The target was an EsaB/YukD family protein from Paenibacillus, possibly a single domain of it.

Target sequence: MEYVMVTLKAGTVEADLKLPSEIPVSELLEMLEEPLALKKPQRRRLQAEPLGRILESARSLEEEGVSHGALLTLIGEE

The binder was a nanobody, with starting sequence: EVQLLESGGGLVQPGGSLRLSCAASGFTFSSYVMSWVRQAPGKGPEWVSGIGRRPGMEYYARSVKGRFTISRDNSKNTLYLQMNSLRAEDTAVYYCARIPPGGSGGMSTLNYDYRGQGTLVTVSS

Here is the predicted structure of the unmutated complex.
């Protein structure tokens, strides 16, 4: 399974994550529910830098072109 | 009954390495997000690392970036923490912790339902 190393920013949380690169962002967010105490993960999105855009929920990190060392910011309302 | 038993702690010089283990029993290990938490003498507890139920999901505090690696072997009901490039500030009792279902939060809070007795890691010259 392919992986990407990223930094996640979610509110006051900043952490380094190893994430599967080939699963949809929507599934990644569901998997992050427990570690981040997300209330409505399906309503959240990830913004990626340096790409400078919000990732499509149905696409994977690989498909969106997220590289090692990227910053992913968790956005959206809970 | 849920049991978590940490081992592998000890005295090590700065720059050294240790591998911690946590033997789990009394629950379906593969169904839980697991974490390592540490507590330095005289300080509050600090989340170190977590690992998801599915392969390929690992989480690390910025303080251990690039130095620690978490892993699990579900066939042996065992959680691991490989600690490299150890520093004096890594001195602490290390605890294995189980994260309850329903998104209680391991990264930003220290909400866990069970933890072990801990294993002491001392990094000193």
């Amino acid at each position: 399974m392919e992986y990407v190393m990223v930094t996640l920013k979610a509110g006051t949380v900043e952490a380094d994550l190893k994430l599967p690169s080939e699963i949809p962002v929507s599934e990644l967010l569901e998997m992050l529910e427990e570690p981040l105490a997300l209330k409505k993960p399906q309503r959240r999105r990830l913004q990626a830098e340096p790409l400078g855009r919000i990732l499509e929920s149905a696409r994977s990190l690989e498909e969106e072109g997220v590289s090692h060392g990227a910053l992913l910011t968790l956005i959206g309302e809970e | 009954e849920v049991q978590l038993l940490e081992s592998g702690g000890g005295l090590v010089q700065p720059g050294g390495s240790l591998r911690l283990s946590c033997a789990a029993s009394g629950f379906t290990f593969s169904s839980y997000v697991m974490s390592w938490v540490r507590q330095a003498p005289g300080k509050g507890p600090e989340w170190v690392s977590g690992i998801g139920r599915r392969p390929g999901m690992e989480y690390y505090a910025r303080s251990v970036k690039g130095r620690f690696t978490i892993s699990r072997d579900n066939s042996k009901n065992t959680l691991y923490l490989q600690m490299n490039s150890l520093r004096a500030e890594d001195t602490a009792v290390y605890y294995c912790a189980r994260i309850p279902p329903g998104g209680s939060g391991g990264m930003s809070t220290l909400n866990y339902d069970y933890r072990g007795q801990g294993t002491l890691v001392t990094v000193s010259s």

The target's site combined a strand, V13 to P20, with a helical stretch bearing hydrophobic M31, L32 and P35 beside acidic E27 and E34. Numbering is sequential along each chain and follows no antibody scheme. All structures and binding effects described here were computed, not measured.

## Design 1: position 103

The first edit was G to Y at position 103 in the binder's CDR3, where glycine grazed target E33, E34 and A37. It shifted predicted binding very unfavorably, and the starting nanobody remained the working design. No reliable pose emerged; the loop may have needed glycine's flexibility.

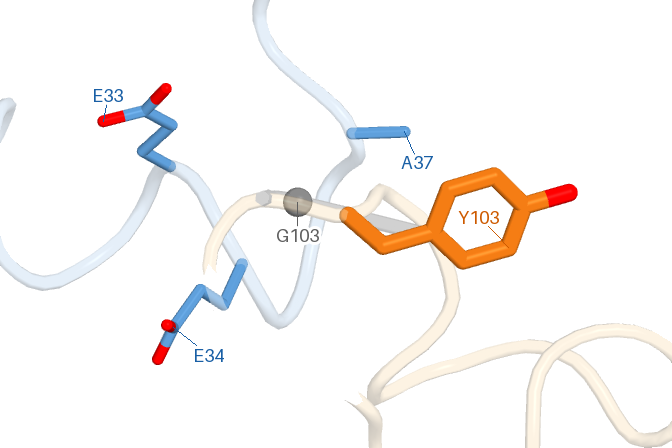
G to Y at position 103, overlaid on the earlier pose near target E33, E34 and A37, with the old side chain gray, the new orange and target residues blue. Dashes in these pictures mark polar contacts in a single prediction; the text goes by what most predictions agree on, which may be fewer bonds.

## Design 2: positions 56 and 59

In CDR2, G to Q at position 56 accompanied Y to K at position 59. Glycine had brushed target Y3 and K18 to P20, while tyrosine rested against target L17, L32 and P35. Predicted binding fell sharply, with no dependable pose. Lysine's charge plausibly suited that hydrophobic patch poorly, though either edit could have been responsible.

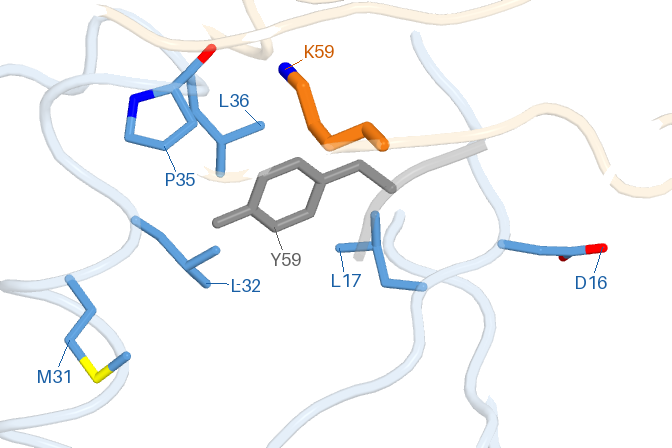
Y to K at position 59, near target L17, L32 and P35.

## Design 3: position 54

R to Y at position 54 replaced a CDR2 residue lying against target M31. The modelled interface was better, and this became the working design. Tyrosine also lay against M31. An aromatic ring can pair well with methionine, but the contacts alone did not explain the gain.

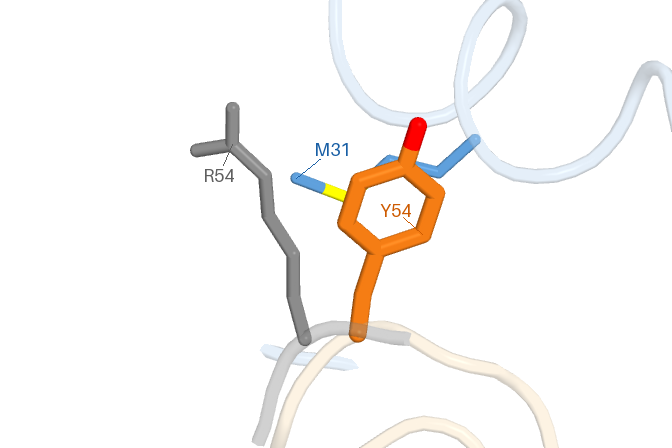
R to Y at position 54, beside target M31.

## Design 4: positions 58 and 59

E to W at position 58 came with Y to F at position 59. The glutamate had held target K18 through packing, a salt bridge and a backbone hydrogen bond; the tyrosine met target L17 and P35. This variant was predicted to bind more weakly than the working design.

The pose shifted. Binder W58 made its backbone bond to target D16, binder Y60 lost its own bond to D16, and the K18 salt bridge disappeared. Broader hydrophobic contact by the phenylalanine and a new salt bridge from binder K65 to target D16 apparently did not compensate.

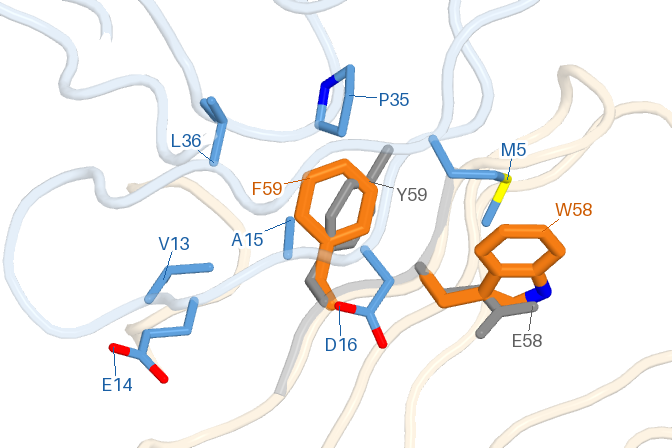
E to W at position 58 and Y to F at position 59, with the old binder overlaid on the new pose near target A15, D16 and P35.

## Design 5: positions 33 and 104

V to R at position 33, in CDR1, was paired with S to W at position 104, in CDR3. Valine had leaned on target E34, and serine skimmed target E34 and A37. Together the edits moved predicted binding far below the working design's. No convincing complex formed, perhaps because one or both larger side chains crowded the helix.

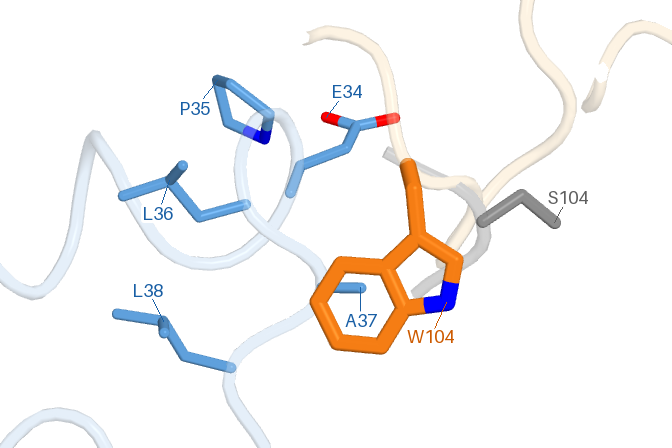
S to W at position 104, overlaid on the earlier pose near target E34 and A37.

## Design 6: position 107

M to T at position 107 altered a CDR3 residue nestled among target L8, V13, A15, L17, P35 and L36, with a backbone hydrogen bond to P35. Computed binding dropped steeply, and the pose was uncertain. Short, polar threonine probably could not fill this hydrophobic hollow between strand and helix.

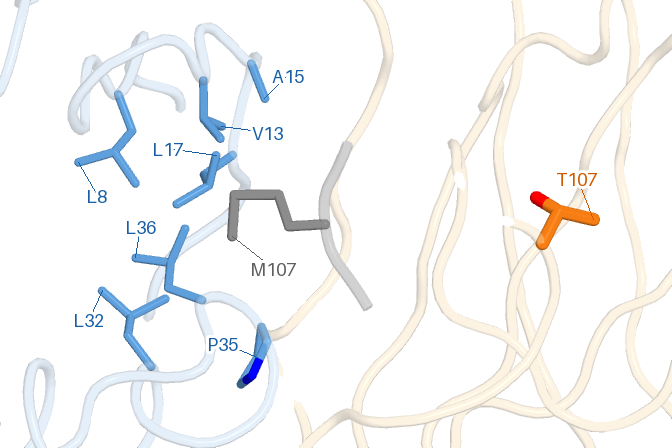
M to T at position 107, overlaid on the earlier pose among target L8, V13, L17 and L36.

## Design 7: position 107

M to S at position 107 removed the same methionine from the same hollow. The predicted interface was far worse than the working design's, again without a trustworthy pose. As with threonine, lost nonpolar reach was the likely cause.

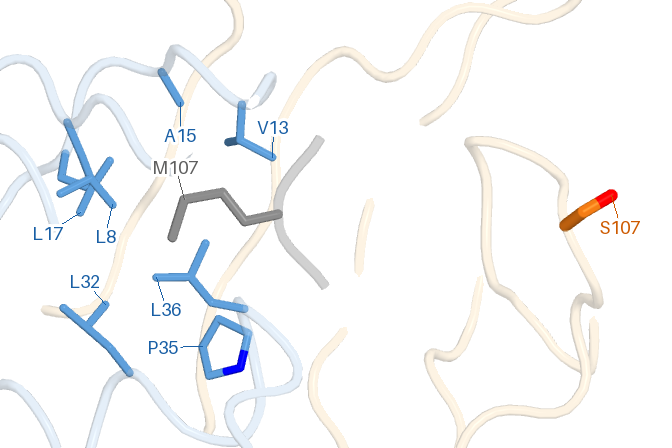
M to S at position 107, overlaid on the earlier pose among target V13, A15, L17 and P35.

## Design 8: positions 54 and 107

Y to M at position 54 and M to I at position 107 changed the residues facing target M31 and the hollow, respectively. The variant was a much weaker binder in the prediction and could not be placed reliably. Isoleucine is hydrophobic but branches near the backbone, so shape may have mattered, although its effect was not isolated.

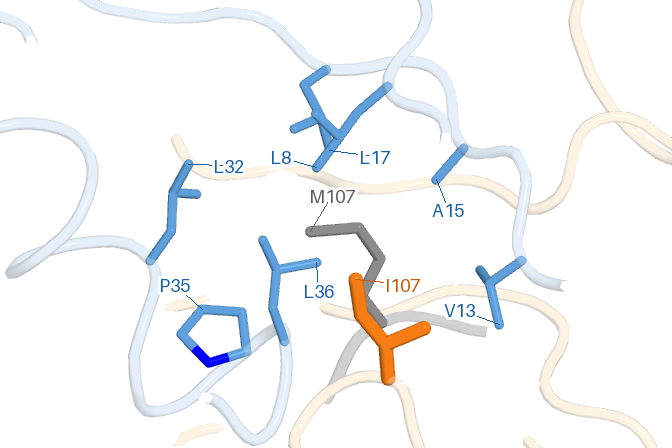
M to I at position 107, among target L8, L17 and L36.

## Design 9: positions 53 and 106

R to D at position 53 was combined with G to R at position 106. The original arginine formed a salt bridge with target E34, and the glycine a backbone hydrogen bond with target P35. Placed in the working design, the pair strongly impaired predicted binding and left the pose unresolved. Repulsion between aspartate and E34 was one plausible contributor.

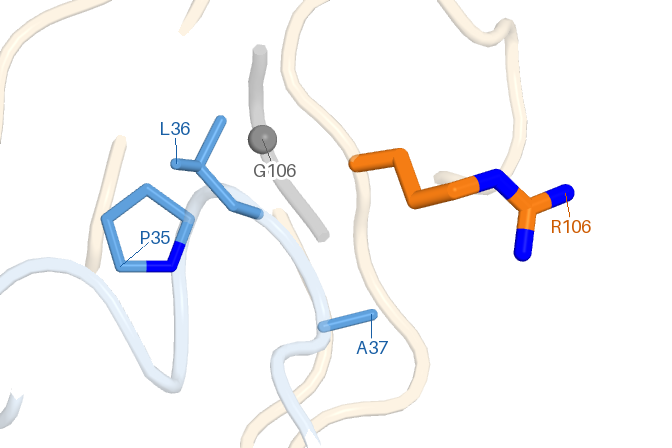
G to R at position 106, near target P35, L36 and A37.

## Design 10: positions 107 and 108

M to Y at position 107 came with S to G at position 108. Methionine had occupied the hollow, with serine against target V13. Expected binding went far down, and no clear pose remained. A rigid ring may have fitted badly, or glycine may have loosened the loop.

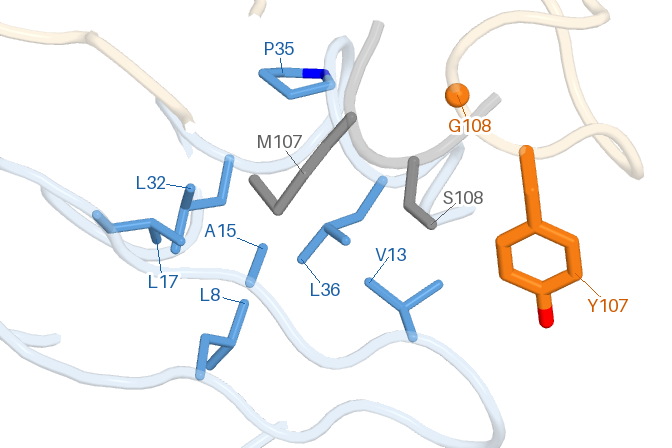
M to Y at position 107 and S to G at position 108, overlaid on the earlier pose near target V13, L17 and P35.

## Design 11: positions 101 and 107

P to S at position 101 joined M to S at position 107. Proline had only grazed target E34, whereas methionine filled the hollow. The computed interface was much poorer than the working design's, with no secure placement. Serine at 107 had already done similar harm alone, so this revealed little about position 101.

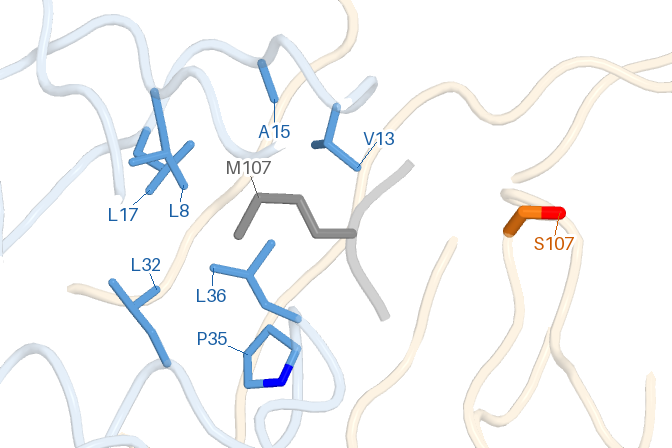
M to S at position 107, overlaid on the earlier pose near target L8, L17 and L36.

## Design 12: positions 53 and 105

R to K at position 53 and G to Y at position 105 changed two partners of target E34, which held it by a salt bridge and a backbone hydrogen bond, respectively. The variant was predicted to be far weaker and lacked a credible pose. Lysine preserved the charge, pointing instead to arginine's geometry, glycine's compactness or both.

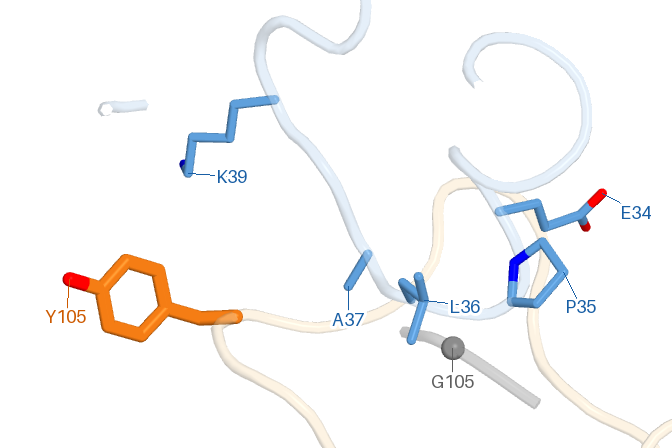
G to Y at position 105, overlaid on the earlier pose near target E34, P35 and A37.

## Design 13: position 106

G to Y at position 106 replaced the glycine hydrogen-bonded to the backbone of target P35. In the working design, it shifted predicted binding unfavorably. Tyrosine kept that bond and added packing against target E34 and P35, but E34 lost its contact with binder V33 and its backbone bond with binder G105. The ring seemingly disturbed more than it contributed.

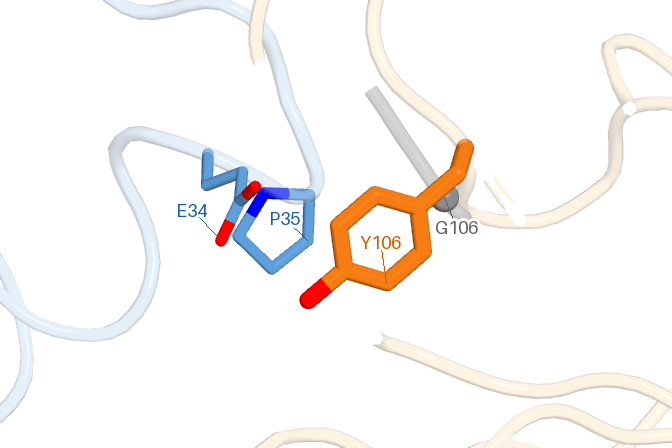
G to Y at position 106, beside target E34 and P35.

## Design 14: positions 54 and 101

Y to R at position 54 restored the starting residue, alongside P to R at position 101. Tyrosine had rested on target M31, and proline lay at the fringe of target E34. Predicted binding went up, and both edits entered the working design.

Binder R54 touched target M31 and formed a salt bridge with target E27, while binder R101 formed one with target E34. Binder V33 gained contact with target P35, although binder G105 and G106 lost their backbone bonds to the target and M107 drew away from target V13. Charge pairing along the acidic helix probably outweighed these losses.

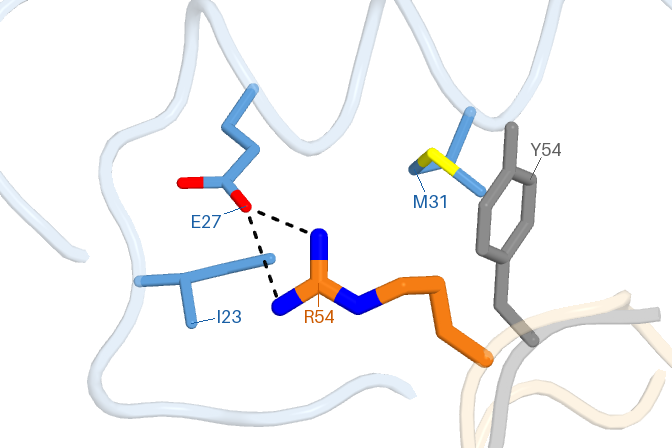
Y to R at position 54, near target I23, E27 and M31.

## Design 15: positions 57 and 103

M to W at position 57 accompanied G to F at position 103. Methionine had sat against target P20, M31 and L32, and glycine skirted target E33, A37 and L38. The modelled interface was far worse than the new working design's, with no settled pose. Either ring could have caused crowding, and an aromatic residue at 103 had already fared badly alone.

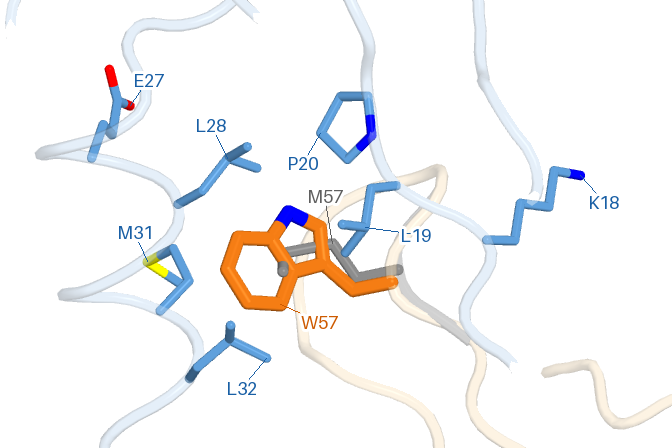
M to W at position 57, overlaid on the earlier pose near target P20, M31 and L32.

## Design 16: position 56

G to L at position 56 enlarged a CDR2 residue in light contact with target Y3, K18, L19 and P20. This variant was a much weaker predicted binder than the working design. Leucine settled on target M31, while binder R54 lost both that contact and its salt bridge to target E27. Leucine thus appeared to displace a useful neighbor, a cost not repaid by new contacts from binder M57 to target L19 and L28.

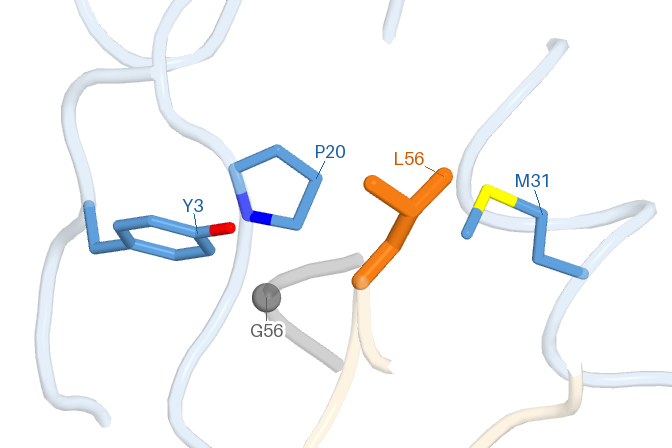
G to L at position 56, near target Y3, P20 and M31.

## Design 17: positions 59 and 101

Y to F at position 59 was paired with R to I at position 101. Tyrosine had covered target L17, L32 and P35, and arginine paired with target E34. The edits shifted computed binding sharply downward, leaving no reliable pose. Losing the salt bridge was a likely cause, but the tyrosine hydroxyl may also have mattered.

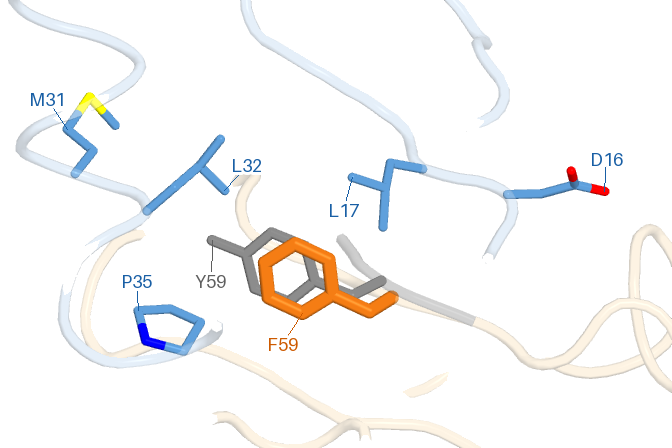
Y to F at position 59, near target L17, L32 and P35.

## Design 18: position 105

G to M at position 105 changed a glycine that now only brushed target E34 and A37. Predicted binding fell far below the working design's, and the complex could not be modelled with confidence. Such faint contacts did not explain the loss; the loop's shape may have depended on glycine.

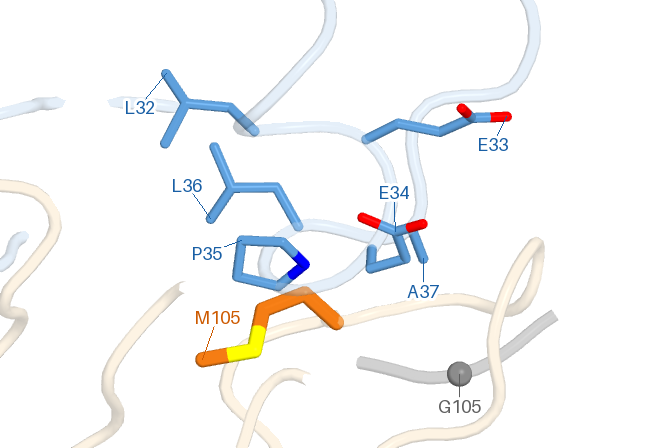
G to M at position 105, overlaid on the earlier pose near target E34, P35 and A37.

## What the predictions favored

Design 14 was the best overall, with sequence: EVQLLESGGGLVQPGGSLRLSCAASGFTFSSYVMSWVRQAPGKGPEWVSGIGRRPGMEYYARSVKGRFTISRDNSKNTLYLQMNSLRAEDTAVYYCARIPRGGSGGMSTLNYDYRGQGTLVTVSS

Its interface was modelled with confidence, and its predicted binding was far better than the starting nanobody's. Because position 54 had reverted, that comparison isolated a single edit, P to R at position 101.

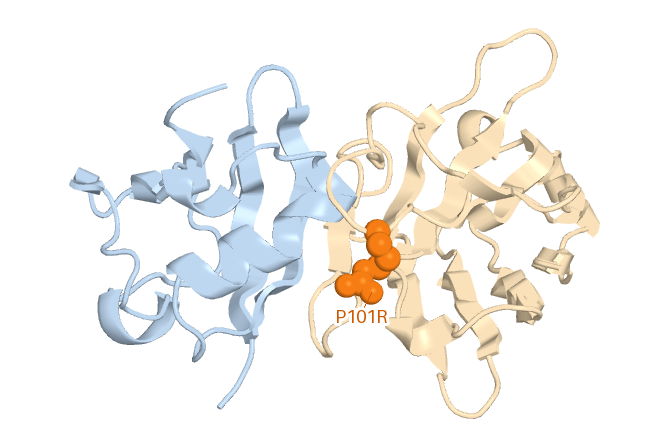
The whole final complex, with the target pale blue, the binder pale orange and the side chain from P to R at position 101 as orange spheres.

The predictions favored positive charge facing the target's acidic helix: binder R53 and R101 at target E34, and binder R54 at target E27, though tyrosine also served at 54. Along the strand, the best design kept backbone bonds from binder E58 and Y60 to target K18 and D16. Salt bridges joined binder E58 to target K18, and binder R62 to target E14 and D16.

The hydrophobic surface between strand and helix was met by binder M57, Y59 and M107. The evidence was clearest for long, flexible methionine at 107, even though its close packing in the final model centered on target P35.

The predictions argued against short polar residues at 107 and, less conclusively, against trading salt bridges for hydrophobic bulk. They also disfavored large side chains in place of binder glycines 56, 103, 105 and 106, even where the glycine hardly met the target.